The target was a bacterial class II aldolase/adducin N-terminal domain-containing protein.

Target sequence: MNNMIKEKYAVQANEIVEYSKLAYSMKLVSAAGGNISARCGDRVLITGTNVPLRNTSHDNLVLCGMDRNVIESPANIKPSKELGLHIGVYKARPEVCYVVHLHPTFSIIASLNQKKLHLYTESARLKLKDVPIIPVSAPGSDDLVNKVVSVVSNTPNDINAFLMEAHGVLIVGKTMEDCFNQAELLEDSAKIAVFQALMNPSIK

Starting nanobody, numbered sequentially rather than by an antibody scheme: EVQLVESGGGLVQTGDSLRLSCAASGSVSISLDTAWFRQAPGKQRELVARVSEKGYIYYADFAKVRFTISRDTAKQTVYLQMSSLRPEDTAVYYCAVLKGIYQYWGQGTQVTVSS

A model of the two together, with the target as the first chain:
Amino acid sequence: MNNMIKEKYAVQANEIVEYSKLAYSMKLVSAAGGNISARCGDRVLITGTNVPLRNTSHDNLVLCGMDRNVIESPANIKPSKELGLHIGVYKARPEVCYVVHLHPTFSIIASLNQKKLHLYTESARLKLKDVPIIPVSAPGSDDLVNKVVSVVSNTPNDINAFLMEAHGVLIVGKTMEDCFNQAELLEDSAKIAVFQALMNPSIK
Amino acid sequence: EVQLVESGGGLVQTGDSLRLSCAASGSVSISLDTAWFRQAPGKQRELVARVSEKGYIYYADFAKVRFTISRDTAKQTVYLQMSSLRPEDTAVYYCAVLKGIYQYWGQGTQVTVSS
């Protein structure tokens, strides 16, 4: 008999596999960085720990409960060490169906400033609206999870893209396509802001 | 230790109003991210409304017009004012508080709306 991932959650699994490879090919992650999950009823389907997103397959996804318990792991691997922050988002935003955590270079550079990311383009202003910053914490730590939950829960539900200071980005949404549109627009906006700052050197 | 206690449910008719209350005690505070959920028989529990620690309020689409969430931190109580009730609103209503990654639930209060 086949398992729940293939029998109940094939749609979510397909989305995670295809978009994980897309994220890698778009250079939004490198090495074993980044993790992507989907809400599966009262469960979370997430990428495996230490699996580069280019290698994501249906077999190396991990189905977990909201208490972090592993329900199904076809490759007998642990879920991403960031599982806690994915669960935290799903609890803080019950309408969210996908959580995407990536390491895009310009977004990370923009996150190193202690100032809010300025949105220079009309598309960014209309579609991102705002990009809050989640303060730095050790990756995989409960402290990071608490900061993610605090920022996300205190942000309006039409704000879905977040910088993670010195770490990456967090994107949340009802569809994977919306998540990636947000991630791409965020990285483009960060790139523009970084180059704009270089063109306008700090005074004294 | 008692954490969250809902009250105010009951049997009402279509078009009636009800106000649900949720009292927090012990180590749990409704000053944190606090929400109302509901669960009809055979269905998944669904969000009705939430209020964040800093006061941001969110409503599910079905609740936006007819329901109002409010909070009295001095009394450690959160309310759900429900108006224009419909048979589809029949469910057990739950209060929940999110503290970090830990979610605390009350036992629920039954709301039944007759046609």

All structures and binding effects here are computed predictions, presumably reasonable but never measured.

Step 1 changed the binder's S to N at position 52, Y to Q at position 56 and L to M at position 98. Predicted binding was much weaker than for the starting design, the incumbent. S52 had hydrogen-bonded to target N154, Y56 had rested against target P156, and L98 against target K91, A92 and V149. The variant had no reliable pose, and no single mutation could be blamed.

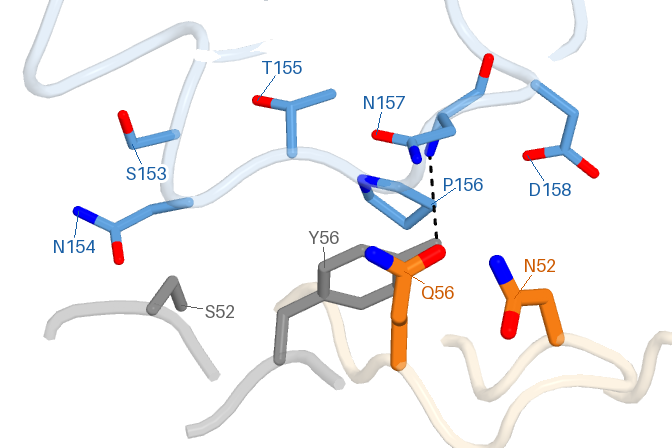
Positions 56 (Y to Q) and 52 (S to N) near target S153 to D158, with old side chains gray, new ones orange and target residues blue. Each close-up shows one of several predicted models, with close polar atoms joined by dashes; the description keeps to bonds found in a majority of the models.

Step 2 combined R to Y at position 50, Y to H at position 56 and Y to G at position 58, all in CDR2. The modelled interface deteriorated sharply. R50 had hydrogen-bonded to target N157 and the backbone of target A92 and S153, while the tyrosines had covered target P156 and N157. Placement became uncertain, perhaps because polar anchoring and aromatic packing were disturbed together.

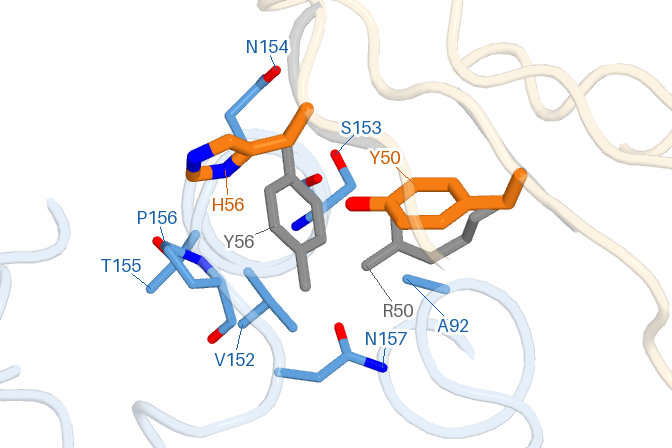
Positions 50 (R to Y) and 56 (Y to H), overlaid on the earlier pose near target A92 and V152 to N157.

Step 3, R to T at position 50 alone, gave a far poorer predicted binder. No dependable pose emerged. Threonine can hydrogen-bond, but was probably too short to reach arginine's partners.

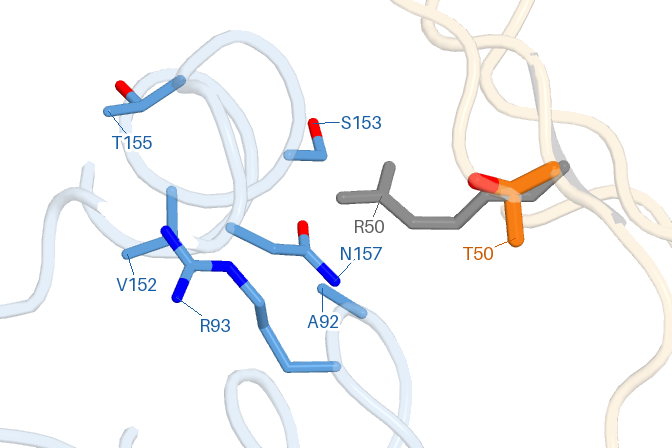
R to T at position 50, overlaid on the earlier pose near target A92, S153 and N157.

In step 4, R to L at position 50 was predicted to be very harmful, and the pose was again unresolved. Like threonine, leucine removed a positive charge near target R93, but arginine's hydrogen bonds apparently outweighed any repulsion.

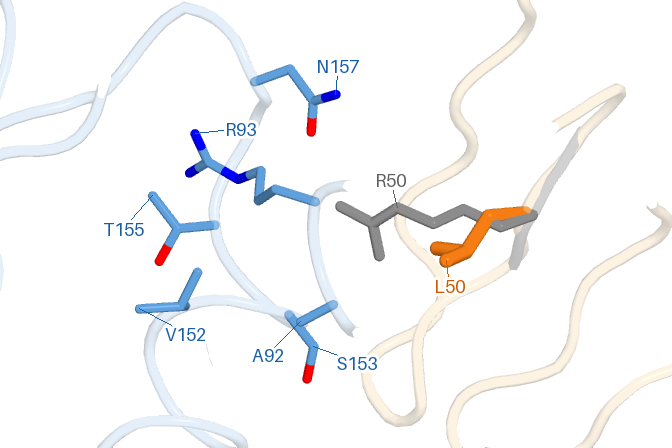
R to L at position 50, overlaid on the earlier pose near target A92, R93 and N157.

Step 5 changed E to R at position 53 in CDR2. Predicted binding was stronger, and this became the incumbent. The glutamate had only grazed target N154, whereas arginine lay against both S153 and N154, plausibly through its longer reach. Binder D33 gained a hydrogen bond to target S153, binder L47 met target E95, and R50 settled against target R93. R50's bonds to the target backbone and S52's bond to N154 were lost, so the gain may have reflected a wider rearrangement.

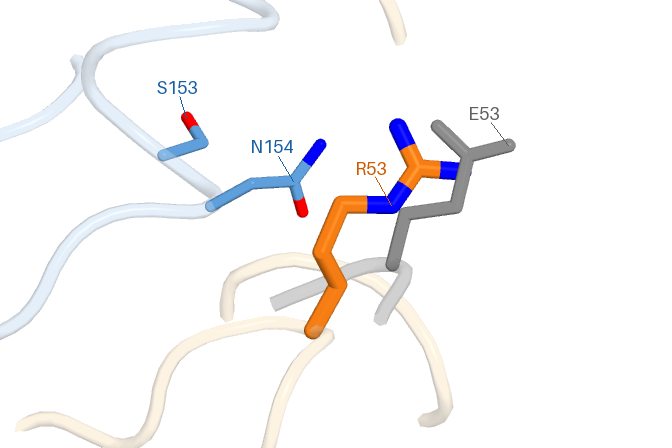
E to R at position 53, beside target S153 and N154.

Step 6 brought L to Y at position 32 in CDR1, with I to T at position 101 and Q to L at position 103 in CDR3. The result was a much poorer predicted binder. I101 had lain against target V145 and N146, its backbone bonded to target K91. Q103 had merely brushed K91, and L32 had no consistent contact. The variant could not be placed reliably, leaving the cause open.

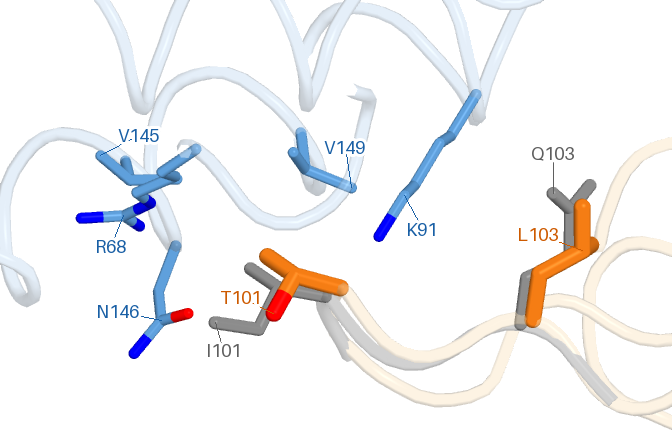
Positions 101 (I to T) and 103 (Q to L), near target K91, V145, N146 and V149.

With Y to R at position 56 in step 7, the modelled interface deteriorated badly. The tyrosine had covered target T155 and P156, and no trustworthy pose replaced that arrangement. Aromatic rings stack well on proline, which a flexible, charged chain probably could not imitate.

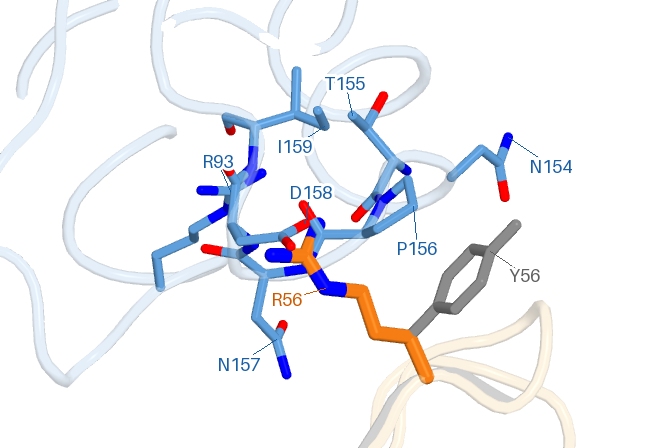
Y to R at position 56, overlaid on the earlier pose near target T155 and P156.

Step 8 made D to Q at position 33 and T to S at position 34, both in CDR1, plus I to T at position 101. The modelled interface improved greatly, and all three mutations entered the incumbent. Where D33 had bonded to target S153, Q33 bonded to the backbone of target A92. Position 34 still had no lasting contact. T101 kept the backbone bond to target K91 but gave up packing on V145 and N146, while binder R53 eased away from target N154. Glutamine's new bond was a plausible contributor, though this step could not apportion credit. It did show that threonine, also present in step 6, could be tolerated at 101.

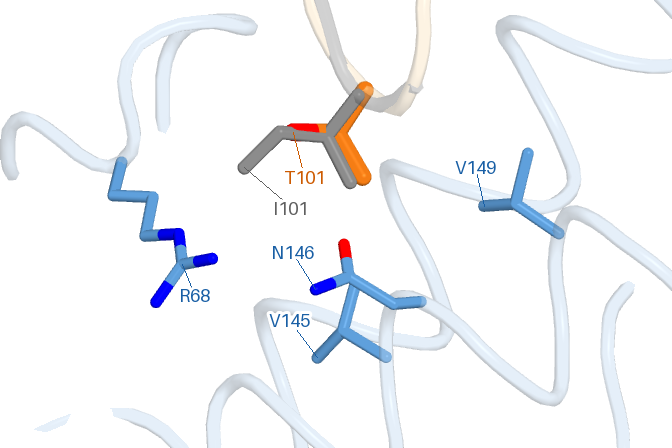
I to T at position 101, near target V145, N146 and V149.

Step 9, Y to D at position 102 in CDR3, was predicted to be harmless but no help, so the incumbent kept its tyrosine. Neither residue touched the target consistently, which likely explained why so drastic a chemical change mattered so little.

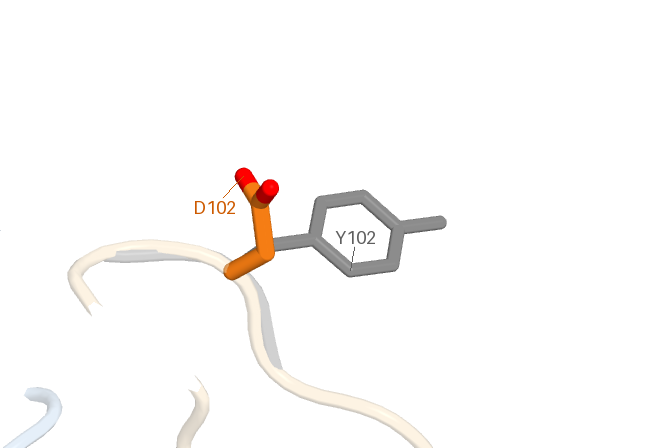
Y to D at position 102, with no target residue close enough to draw.

Step 10 joined R to K at position 50, S to T at position 52 and G to Y at position 100. Predicted binding was far weaker. In the incumbent, R50 packed against target R93, formed a salt bridge with E95 and hydrogen-bonded to N157. Lysine kept the N157 bond and reached the backbone of target A92, but lost the packing and salt bridge. T52 leaned on target S153, Y100 only skimmed target N146 and V149, and binder I57 lost its backbone bond to N157. Charge alone may not have replaced arginine's broad, flat tip, although the other mutations clouded that inference.

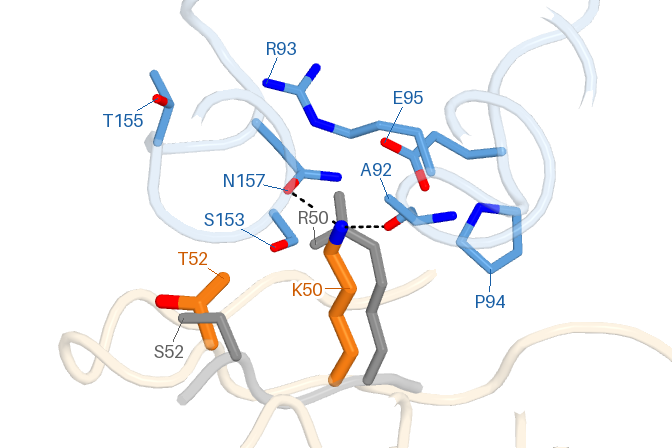
Positions 50 (R to K) and 52 (S to T), near target R93, E95, S153 and N157.

Step 11 changed Q to W at position 33, Y to N at position 58 and L to I at position 98. It yielded a far poorer predicted binder, with no credible pose. Q33 had bonded to target A92, and L98 had fitted against target K91 and A92. Y58 had packed against target E95 and N157 while hydrogen-bonding to K174, a double role probably beyond the smaller asparagine. Any of these mutations could have been responsible.

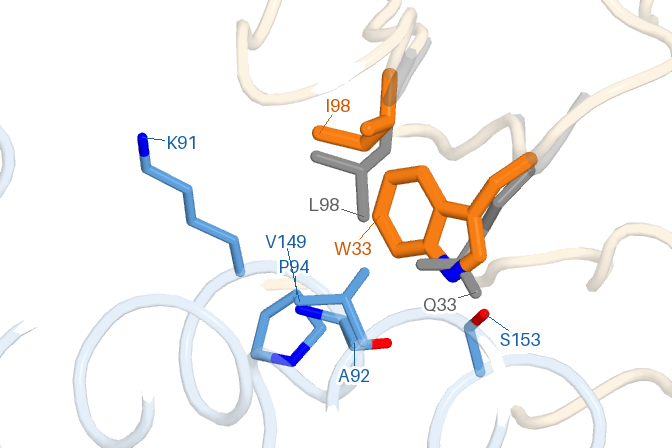
Positions 33 (Q to W) and 98 (L to I), overlaid on the earlier pose near target K91 and A92.

L to Y at position 98 in CDR3, step 12, was predicted to be strongly harmful. Tyrosine retained contact with target K91 but lost A92, and new packing between binder Q103 and K91 did not compensate. Leucine's shape seemed to suit this helical surface better than a bulky ring.

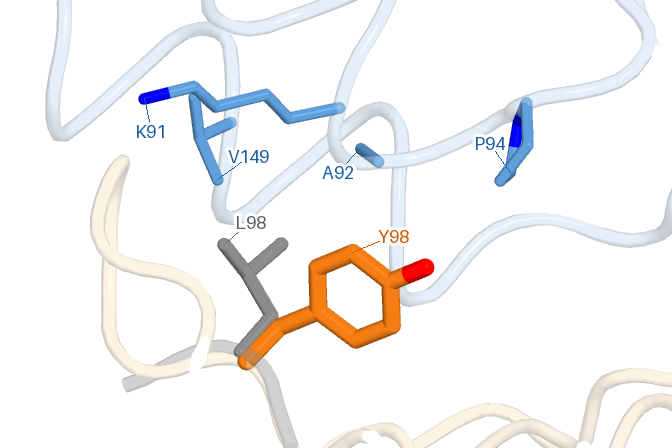
L to Y at position 98, near target K91, A92, P94 and V149.

Step 13 introduced R to S at position 50, R to D at position 53 and T to A at position 101. Predicted binding was much weaker, and the nanobody adopted a different pose. S50 grazed target V11 and N14, and D53 sat near the like-charged target E177. A101 met target R39 and G41, with a backbone bond to G41 replacing the one to K91. Losing R50 may have released the original pose, but its effect was not isolated.

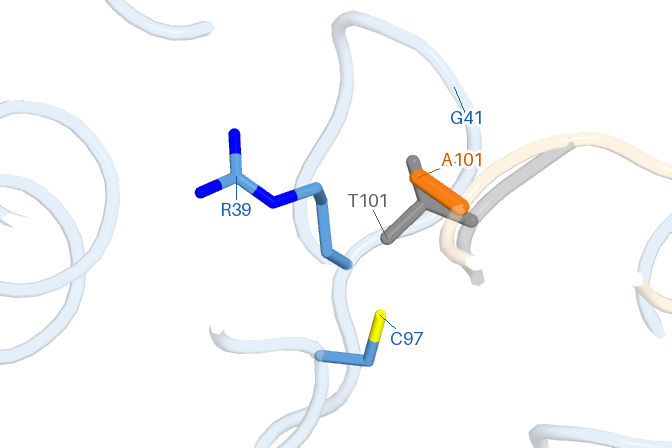
T to A at position 101, with the old binder overlaid on the new pose near target R39 and G41.

In step 14, R to P at position 50, the modelled interface deteriorated severely and no convincing pose remained. Proline could offer neither the salt bridge to target E95 nor the hydrogen bond to N157, and may also have distorted the binder's strand.

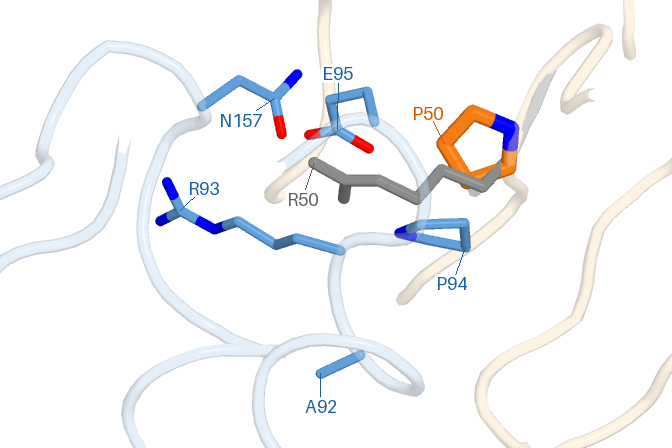
R to P at position 50, overlaid on the earlier pose near target R93, E95 and N157.

Step 15 reverted Q to D at position 33. Predicted binding became far weaker, and the pose was uncertain. Glutamine's amide can donate a hydrogen bond to a backbone carbonyl such as target A92's, whereas the shorter, negative aspartate cannot. Aspartate had been compatible with a pose earlier, so the need for glutamine may have depended on S34 and T101.

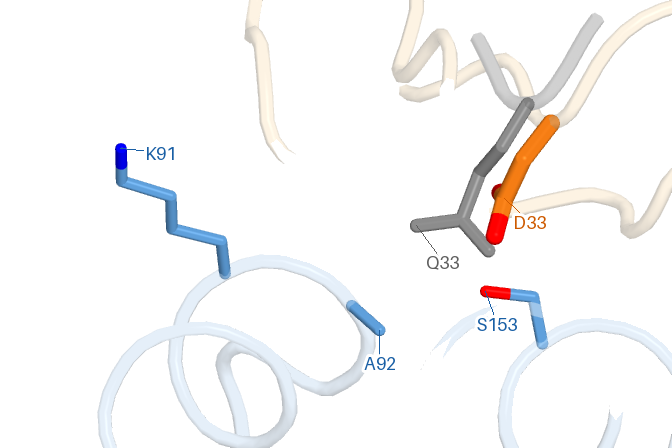
Q to D at position 33, near target K91, A92 and S153.

The best design was the incumbent from step 8, carrying Q33, S34, R53 and T101. It was a far better predicted binder than the start, with a confidently modelled interface.

Final sequence: EVQLVESGGGLVQTGDSLRLSCAASGSVSISLQSAWFRQAPGKQRELVARVSRKGYIYYADFAKVRFTISRDTAKQTVYLQMSSLRPEDTAVYYCAVLKGTYQYWGQGTQVTVSS

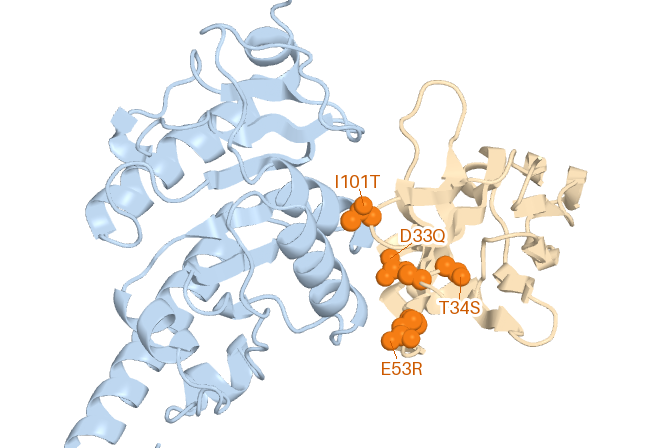
The final complex, with the target pale blue, the binder pale orange and side chains differing from the start as orange spheres.

Overall, the predictions favored a binder gripping target K91 to E95 and N154 to N157. They most consistently favored arginine at binder position 50, reaching target E95 and N157 despite the neighboring R93. They also preferred glutamine at 33 for the target's A92 backbone, leucine at 98 against target K91 and A92, and tyrosine at 56 over target P156. Arginine was preferred to glutamate at 53, though its final contact was marginal.

Tyrosine at binder position 58 spanned target E95, N157 and K174, but was never varied alone. Framework F37 and L47, never mutated, provided hydrophobic cover for target P94. Binder K54, I57 and T101 bonded through their backbones to target N154, N157 and K91, respectively, suggesting that loop geometry mattered there, while binder position 102 appeared permissive. The predictions argued against replacing R50, and against aspartate at 33, arginine at 56 or a bulky ring at 98.